Nanobody design against pyruvate synthase

The target is pyruvate synthase from a Candidatus Aenigmatarchaeota archaeon, possibly a single domain of it: MKTDADIRYEEKKDMKNQELEKTANWRVFIPKIDLKRCNKNYRCFVVCPHDAVDIKKDGFPAIDASKCTGCLICLRECEPAAISEERE

The starting binder is a nanobody (VHH), numbered sequentially along its chain: QVQLQESGGGLVQAGGSLRLSCAASGSYSSRYAETWYRQAPGKQREWVATMFDYSRTVYASSVEGRFTLSRDNAKNTVYLQMNSLKPEDTAVYYCNLLTRRNDYWGQGTQVTVSS

The two are predicted to dock like this:
Amino acid sequence: MKTDADIRYEEKKDMKNQELEKTANWRVFIPKIDLKRCNKNYRCFVVCPHDAVDIKKDGFPAIDASKCTGCLICLRECEPAAISEERE
Amino acid sequence: QVQLQESGGGLVQAGGSLRLSCAASGSYSSRYAETWYRQAPGKQREWVATMFDYSRTVYASSVEGRFTLSRDNAKNTVYLQMNSLKPEDTAVYYCNLLTRRNDYWGQGTQVTVSS
């Protein structure tokens, strides 16, 4: 039997899911990493506010499009300028 | 603020082993990466290995299988165990701590591998 508290918790859960979908759908640019320029200093990993940078087995970073909001902080912080924007 | 102190470098014959230590003073609680780099004379600095805040490790292909990262959380120290050393491993080894706010470097420790 669902109580009023259960209904409110379910509504909050749905709102979080909707915000995630909205953020991903509104992204105009996604960062792209040039592996030839990347020096593996991992600045992109540490600065991403959404933890959208995964580290592959070979040590190169990769962007998880499901978490990335397109804020491009990683592009701005990348010392060797290995990250560019790509229109989605 | 964080300070890094490296130790464990020295002279060793080819095939030998050394363990480098990077002790951090201070605290850092957000996402971070702890990296060893090395630089031989006249060459660009080379990435060697990184340990991430979730304990995953990645290694350069030139050292994989020979070098191992580990961490003692109680001492806030990262270790680089270097086995099967080659003359090509001769370099100054630098420990680096990258946090969201700051990039910290040790002073470097010399590793010399004689043939």

All structures described here, and every gain, loss or unchanged result, are computational estimates rather than measurements.

Step 1. Mutant T35L+R56F+L98H is classified as affinity-reducing in the prediction. In the template, which for now is the starting binder, Leu98 of CDR3 rests against target Tyr42, Arg43 and Val46. Binder Arg56, in CDR2, hydrogen-bonds to the backbone of target Ile55 and Lys56, and binder Thr35, in CDR1, grazes target Tyr42. The variant cannot be placed reliably on the target. A phenylalanine side chain cannot make the arginine's hydrogen bonds, and histidine is more polar than leucine, but the loss cannot be assigned to any one edit. The template is unchanged.

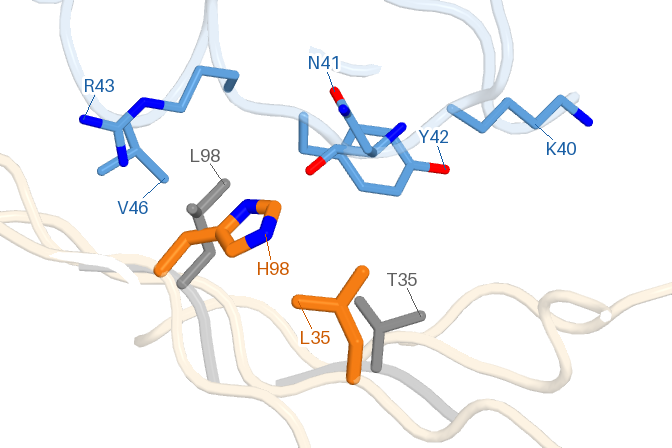
The T35L and L98H sites near target Tyr42, Arg43 and Val46, with old side chains in gray, new ones in orange and target residues in blue. Here and below, any dashes link polar atoms that lie close in one sampled model; the text counts only contacts that most of the models share.

Step 2. For variant R56Q, predicted affinity is higher than the template's. Binder Arg56 hydrogen-bonds to the backbone of both Ile55 and Lys56 on a target strand, whereas Gln56 keeps only the bond to Ile55. The contacts alone therefore do not explain the gain. One possibility is that a neutral amide, still able to donate a hydrogen bond, sits more comfortably than a positive charge near target Lys56 and Lys57. R56Q joins the template.

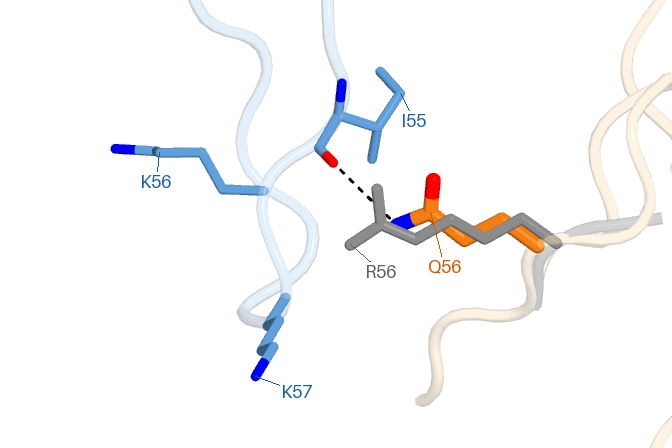
R56Q beside target Ile55, Lys56 and Lys57.

Step 3. For the Y32K+R100S+R101I variant, the computed strength of binding grows. In CDR1, Tyr32 only brushes target Phe45 and Val46, while Lys32 settles against Val46, presumably through the hydrocarbon part of its side chain. In CDR3, Arg100 gives up a salt bridge to target Asp51 and hydrogen bonds to the backbone of Val46 and Cys48, leaving Ser100 in faint contact with target Arg43 and Val46. Binder Arg101 has no lasting contact, and Ile101 just reaches target Arg43.

Binder Arg31 also loses its salt bridge to Asp51 and its contact with Phe45 and Val46, so the design improves despite shedding polar interactions. Less positive charge near target Arg43 may help, although this step cannot separate the edits. All three enter the template.

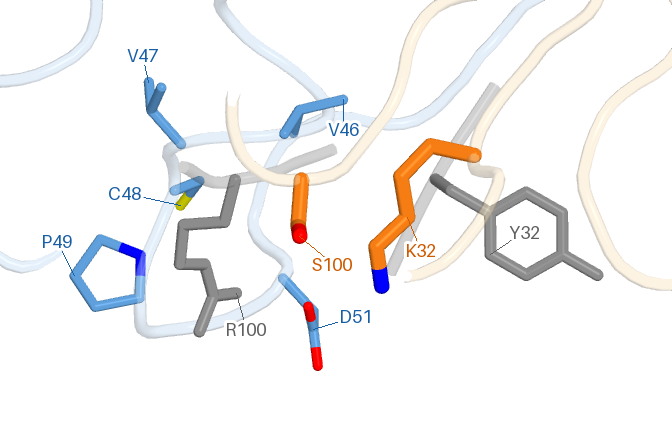
R100S and Y32K near target Val46, Cys48 and Asp51.

Step 4. The model output for K32Y is impaired binding to the target. This single reversion in CDR1 exchanges the lysine's firm contact with target Val46 for the tyrosine's marginal one with Phe45 and Val46. Binder Arg31 regains those target residues and its salt bridge to Asp51. In the framework, however, binder Tyr37 loses a hydrogen bond to the backbone of target Lys40, and binder Trp47 leaves target Gly59. Lys32 thus contributes in its own right, perhaps because a slim, flexible side chain lets the framework seat better. It stays in the template.

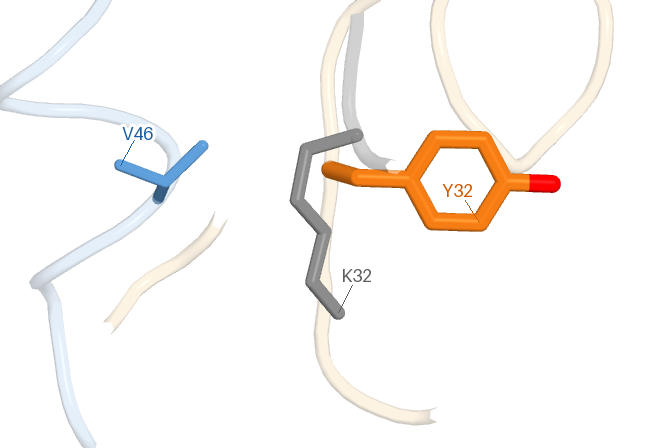
K32Y next to target Val46.

Step 5. Given K32Y+S100R+D103N, the model expects diminished binding. Binder Tyr32 again makes only glancing contact with target Phe45 and Val46, and binder Arg31 returns to those residues and to Asp51. The restored Arg100 in CDR3 forms its own salt bridge to target Asp51 and a hydrogen bond to the Val46 backbone. Further along that loop, Asn103 loses the light touch that Asp103 has on target Arg43. K32Y is unfavorable alone, so the other edits need not be harmful, but the recovered salt bridges do not rescue the variant. None of these edits is kept.

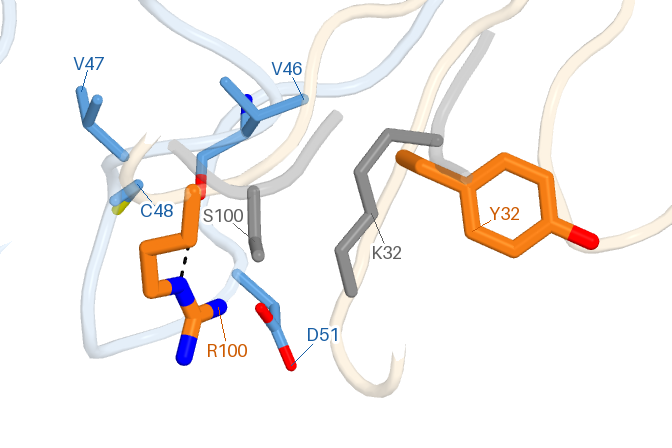
S100R and K32Y near target Val46, Cys48 and Asp51.

Step 6. Following F52G+T99V+S100N, the binder is predicted to hold the target far less tightly. In the template, Phe52 of CDR2 lies against a hydrophobic patch formed by target Tyr42, Phe45 and Ile55, while Thr99 and Ser100 of CDR3 only skim target Arg43 and Val46. No dependable arrangement of the complex emerges for the variant. Removing the whole aromatic side chain is the likeliest cause, though the CDR3 edits may contribute. The template stands.

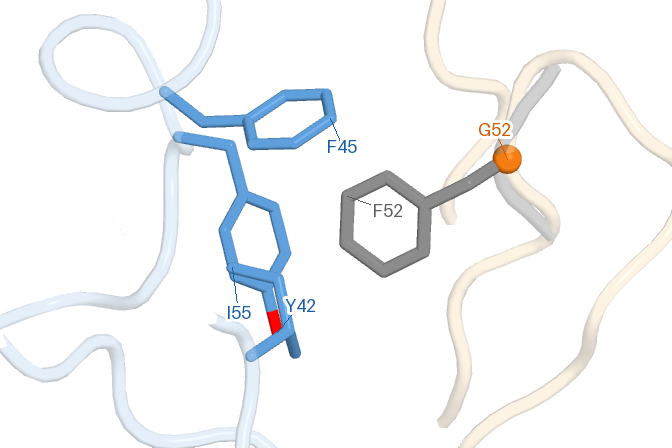
F52G with target Tyr42, Phe45 and Ile55, the variant overlaid on the template's pose.

Step 7. Mutant D103T is classified as affinity-neutral in the prediction. Binder Asp103, in CDR3, has only a fringe contact with target Arg43, and Thr103 makes no consistent contact at all. Since the negative charge can go without apparent cost, any attraction between this aspartate and the arginine seems minor. The template retains Asp103.

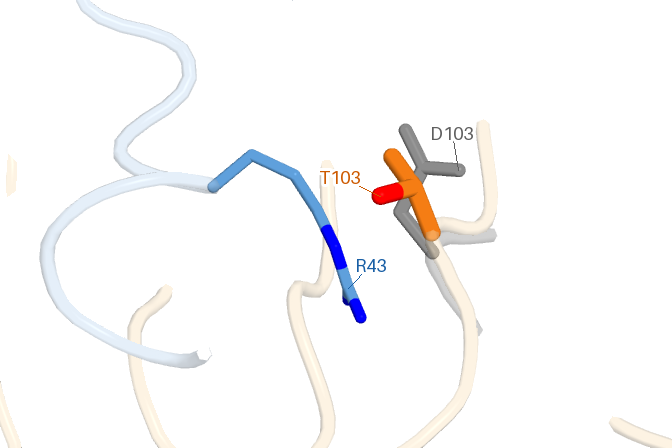
D103T near target Arg43.

Step 8. For variant I101V, predicted affinity is similar to the template's. The edit shortens a branched hydrophobic side chain in CDR3 by one carbon, and both versions make only slight contact with target Arg43. That carbon probably buries little surface at the interface. Ile101 remains.

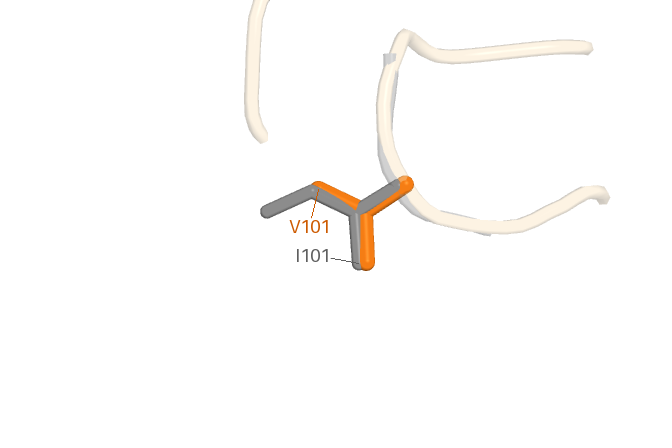
I101V, with no target residue near enough to be drawn.

Step 9. For the F52W variant, the computed strength of binding shrinks sharply. Where binder Phe52 fits against target Tyr42, Phe45 and Ile55, the tryptophan variant yields no trustworthy placement. As the only edit here, it shows that being aromatic and hydrophobic is not enough at this CDR2 position. The larger indole ring may simply not fit the space among these target side chains. The template keeps Phe52.

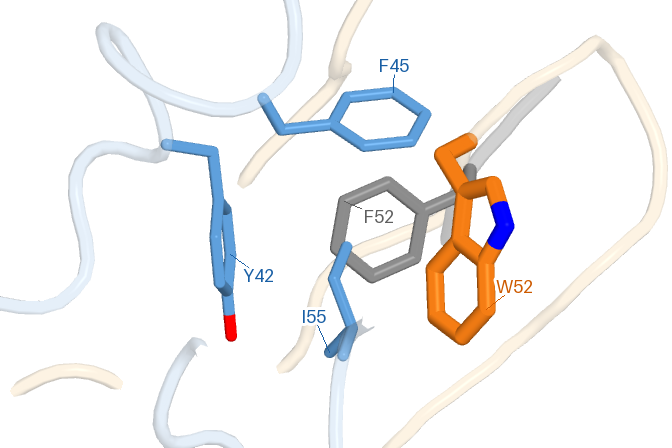
F52W among target Tyr42, Phe45 and Ile55.

Step 10. The model output for F52A+N102W+D103F is impaired binding to the target. Binder Ala52 still meets target Phe45 but no longer reaches Tyr42 or Ile55. In CDR3, Trp102 loses the weak contact of Asn102 with target Arg43, and Phe103 only grazes that arginine, as Asp103 does. The binder shifts on the target, with its Lys32 leaving Val46 and its Arg31 picking up Phe45 and a salt bridge to Asp51. An underfilled hydrophobic patch is a plausible cause, and the new CDR3 aromatics offer little contact in return, but the effects are not separable. The edits are dropped.

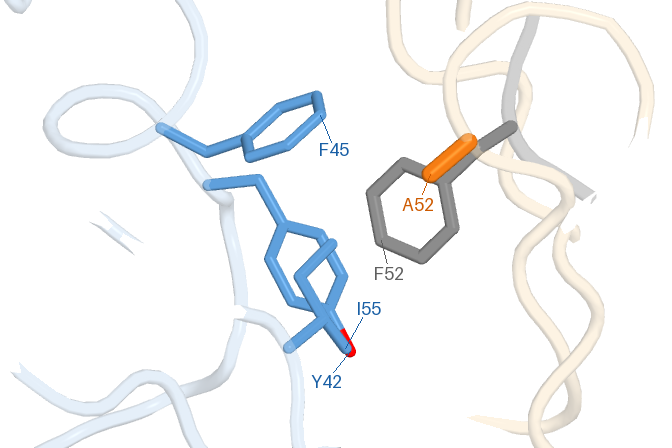
F52A facing target Tyr42, Phe45 and Ile55.

Step 11. Given F52S, the model expects greatly diminished binding. The contacts of binder Phe52 with target Tyr42, Phe45 and Ile55 give way to a complex whose arrangement is too uncertain to interpret. Serine is small and polar, poorly suited to covering nonpolar surface. Together with the tryptophan result, this suggests that the site needs a hydrophobic side chain of closely matched size and shape. Phe52 is retained.

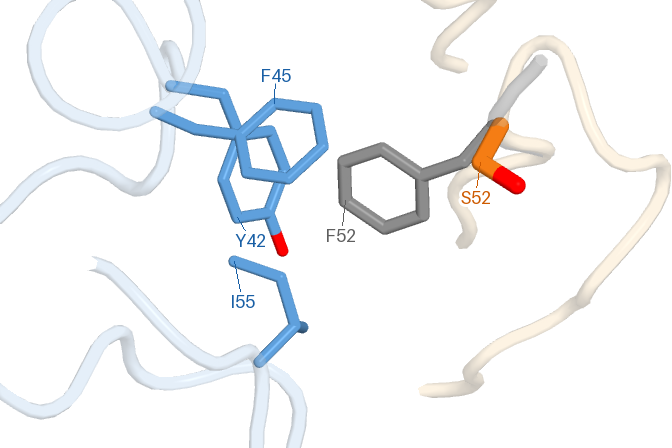
F52S with target Tyr42, Phe45 and Ile55, the variant superimposed on the template's pose.

Step 12. Following Y59W, the binder is predicted to hold the target about as tightly as the template does. Binder Tyr59, in CDR2, lightly touches Lys57 and Asp58 on a target loop, and Trp59 brushes only Asp58. The hydrogen bond from binder Gln56 to the target Ile55 backbone, which is not steady in the current template, reappears without a clear benefit. Position 59 seems peripheral enough to accept a larger ring without making use of it. The edit is not adopted.

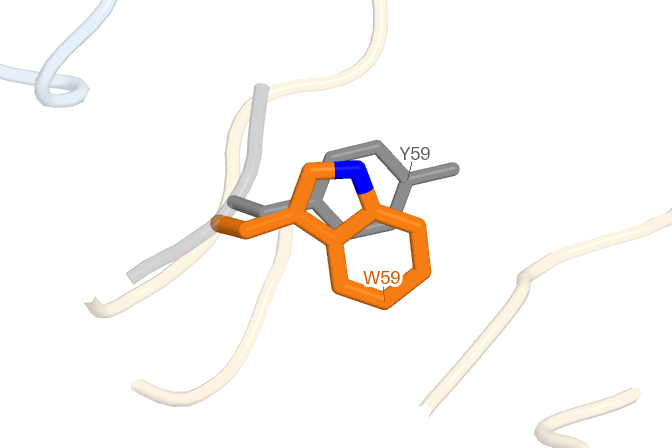
Y59W, with no target residue within drawing range.

Step 13. Mutant V58N is classified as strongly affinity-reducing in the prediction. Binder Val58, in CDR2, nestles against target Ile55, Lys57 and Gly59. Asn58 replaces that packing with a hydrogen bond to the Lys57 backbone, and the binder moves. Its Lys32 loses target Val46, while its Asp53 gains Phe45, its Leu98 gains Arg43 and its Gln56 bonds to the Ile55 backbone. These additions do not compensate, which suggests that the compact nonpolar valine helps set the binder's position. The template keeps Val58.

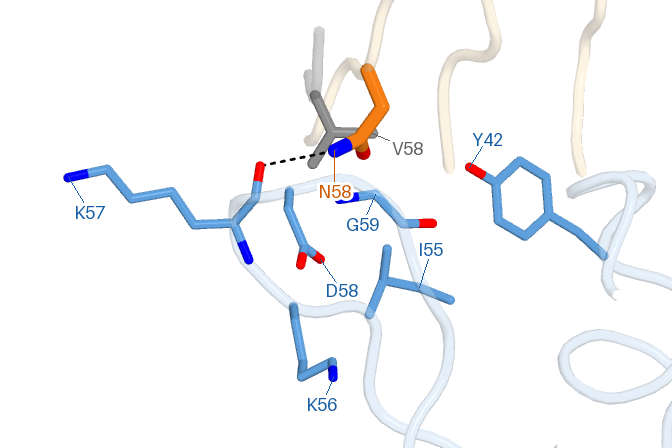
V58N beside target Ile55, Lys57 and Gly59.

Step 14. For variant F52L+Y59H+D103G, predicted affinity is much lower than the template's. The variant has no reliable bound orientation. In the template, binder Tyr59 only skims target Lys57 and Asp58, and binder Asp103 only skims Arg43, and each position has tolerated a different substitution. Suspicion therefore falls mainly on the loss of binder Phe52 from target Tyr42, Phe45 and Ile55. Leucine is hydrophobic but lacks a flat ring to lay against aromatic neighbors, although it is not tested alone. The template is unchanged.

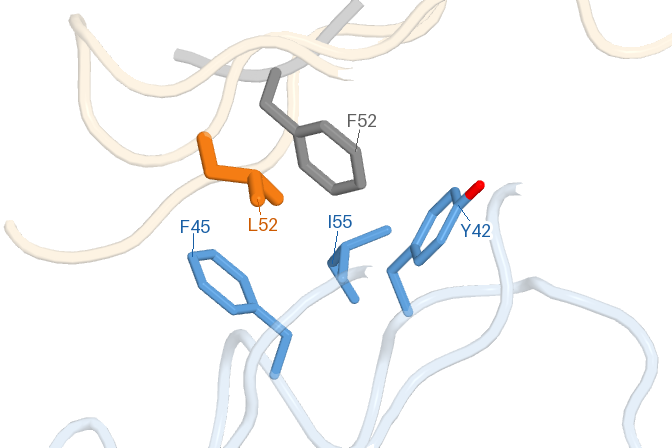
F52L among target Tyr42, Phe45 and Ile55.

Step 15. For the L98N variant, the computed strength of binding shrinks markedly. Binder Leu98, in CDR3, makes nonpolar contact with target Tyr42 and Val46. Asn98 abandons both, instead lying against target Arg43 and hydrogen-bonding to it and to the Asn41 backbone, while the binder's position changes. As at position 58, new hydrogen bonds appear to be a poor exchange for hydrophobic packing, possibly because an amide must give up its bonds to water to form them. Leu98 stays.

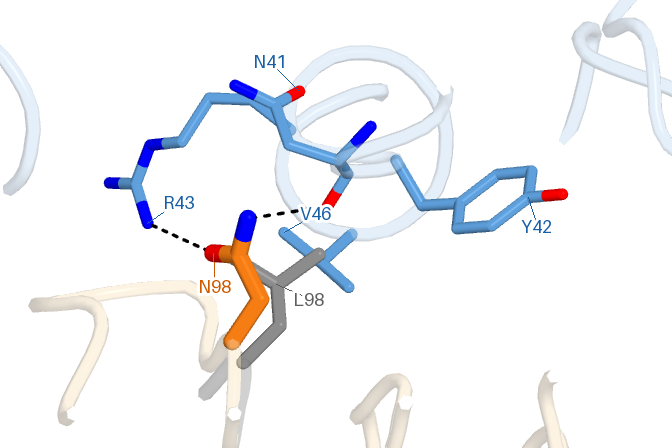
L98N near target Asn41, Tyr42, Arg43 and Val46, with the previous binder overlaid on the new pose.

Step 16. The model output for D103Y is impaired binding to the target. Binder Asp103 hardly reaches target Arg43, whereas Tyr103 presses against Asn41 and Arg43 and hydrogen-bonds to Asn41. These added contacts do not account for the decline. Loss of charge alone is an unlikely reason, since threonine is tolerated here, so the bulky ring may instead disturb how CDR3 sits. The edit is not carried forward.

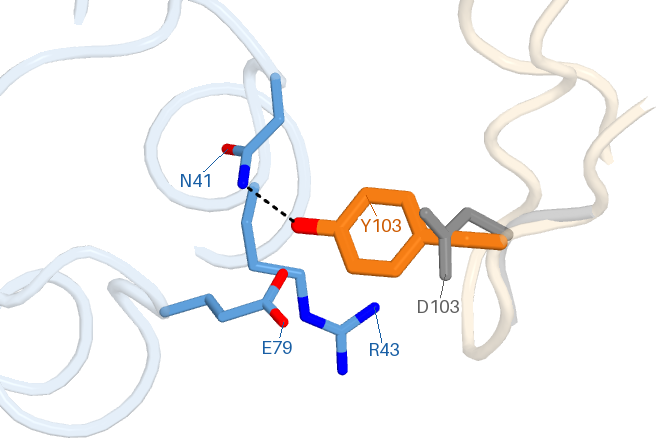
D103Y near target Asn41, Arg43 and Glu79, with the previous binder superimposed on the new pose.

Step 17. Given L98K, the model expects diminished binding. Binder Lys98 preserves the leucine's contact with target Val46 and adds contact with Asn41, including a hydrogen bond to its backbone, but it loses Tyr42. Elsewhere, binder Trp47 meets target Tyr42 and binder Gln56 bonds to the Ile55 backbone. The decline is smaller than with asparagine, perhaps because the long lysine chain replaces some of the nonpolar surface. Both substitutions lose the contact between position 98 and Tyr42, which points to its importance. The template keeps Leu98.

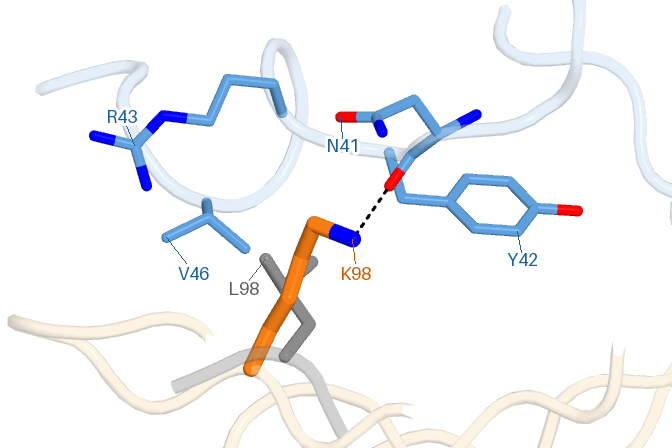
L98K near target Asn41, Tyr42, Arg43 and Val46.

Step 18. Following S55G, the binder is predicted to hold the target more tightly. Neither serine nor glycine at this CDR2 position has a persistent contact with the target, but the neighboring Gln56 recovers its hydrogen bond to the backbone of target Ile55. That bond also appears in variants that do not improve, so it is at most a partial explanation. Glycine permits backbone angles that other residues disfavor and may let the loop turn with less strain. S55G joins the template.

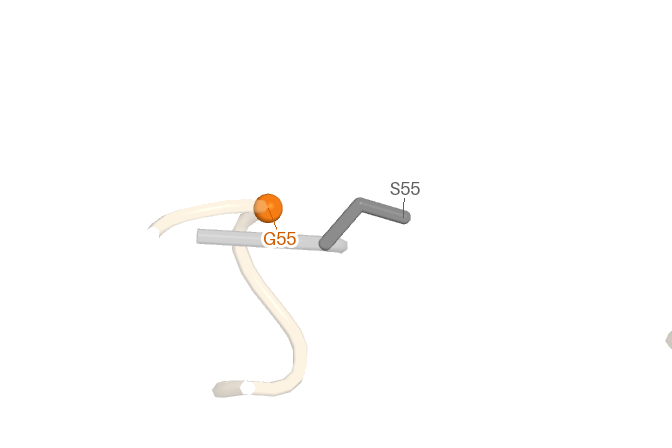
S55G, with no target residue close enough to appear.

Step 19. Mutant T50S+V58K+I101F is classified as affinity-reducing in the prediction. In CDR2, Ser50 lacks the methyl group of Thr50, and its contact with target Tyr42 becomes tenuous. Binder Lys58 runs along target Ile55, Lys56 and Lys57 and hydrogen-bonds to the Ile55 backbone, but loses the valine's contact with Gly59. Binder Gln56 loses its own bond to Ile55.

In CDR3, the template's Ile101 hydrogen-bonds through its backbone to target Arg43, whereas Phe101 only grazes that residue. Binder Trp47 gains packing and a hydrogen bond with target Tyr42. Looser contact at position 50, a positive charge beside target lysines and the lost backbone bond could each contribute. None of the edits is kept.

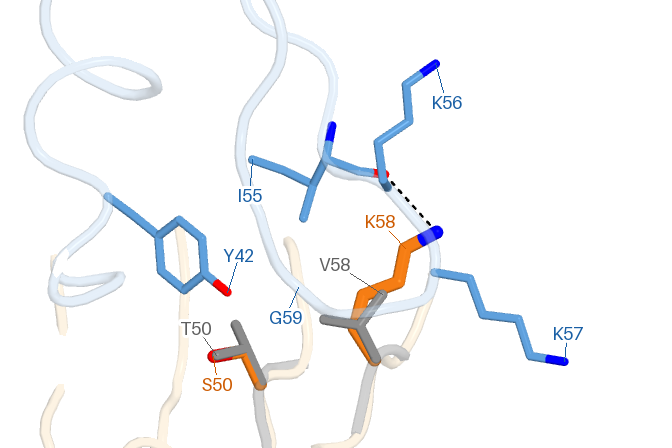
V58K and T50S near target Tyr42, Ile55, Lys56, Lys57 and Gly59, with the previous binder overlaid on the new pose.

The best design overall is the template from step 18, carrying Y32K+S55G+R56Q+R100S+R101I. It is predicted to bind far better than the starting nanobody, and its interface is modelled with confidence.

Final sequence: QVQLQESGGGLVQAGGSLRLSCAASGSYSSRKAETWYRQAPGKQREWVATMFDYGQTVYASSVEGRFTLSRDNAKNTVYLQMNSLKPEDTAVYYCNLLTSINDYWGQGTQVTVSS

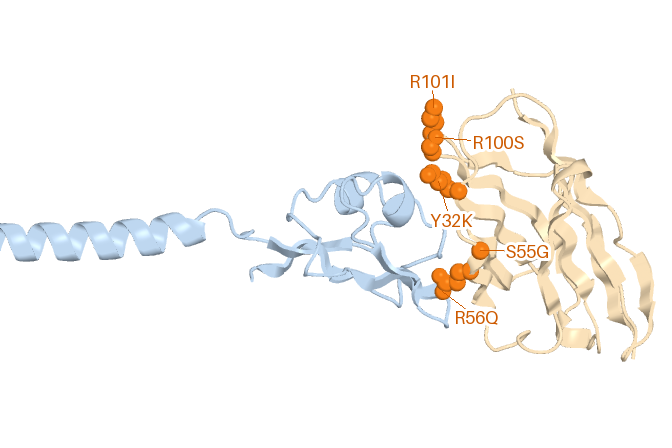
The whole final complex, with the target in pale blue, the binder in pale orange and side chains that differ from the start as orange spheres.

Against this target, the predictions favor close hydrophobic coverage of Tyr42, Phe45, Val46 and Ile55. Binder position 52 is best filled by phenylalanine, which spans target Tyr42, Phe45 and Ile55. Position 98 favors leucine against target Tyr42 and Val46, and position 58 favors compact, nonpolar valine against target Ile55, Lys57 and Gly59. Binder Thr50 and Tyr54 add contact with target Tyr42 and Phe45, respectively, though neither is tested alone.

Around this core, the predictions prefer lysine to tyrosine at binder position 32, beside target Val46. They also prefer glycine at binder position 55 and a neutral glutamine at 56, which reaches the target Ile55 backbone. In the framework, binder Tyr37 bonds to the backbone of target Lys40, and binder Trp47 covers target Lys40, Asp58 and Gly59. Binder Ser100 and Ile101 belong to a favorable combination, with the Ile101 backbone bonding to target Arg43, but their separate value is unresolved. Conservative edits at binder positions 59, 101 and 103 make little difference.

The predictions argue against enlarging or shrinking binder Phe52, putting polar or charged side chains at 58 or 98, and placing tyrosine at 103. Salt bridges to target Asp51 appear dispensable, and extra hydrogen bonds do not make up for lost hydrophobic fit in these models.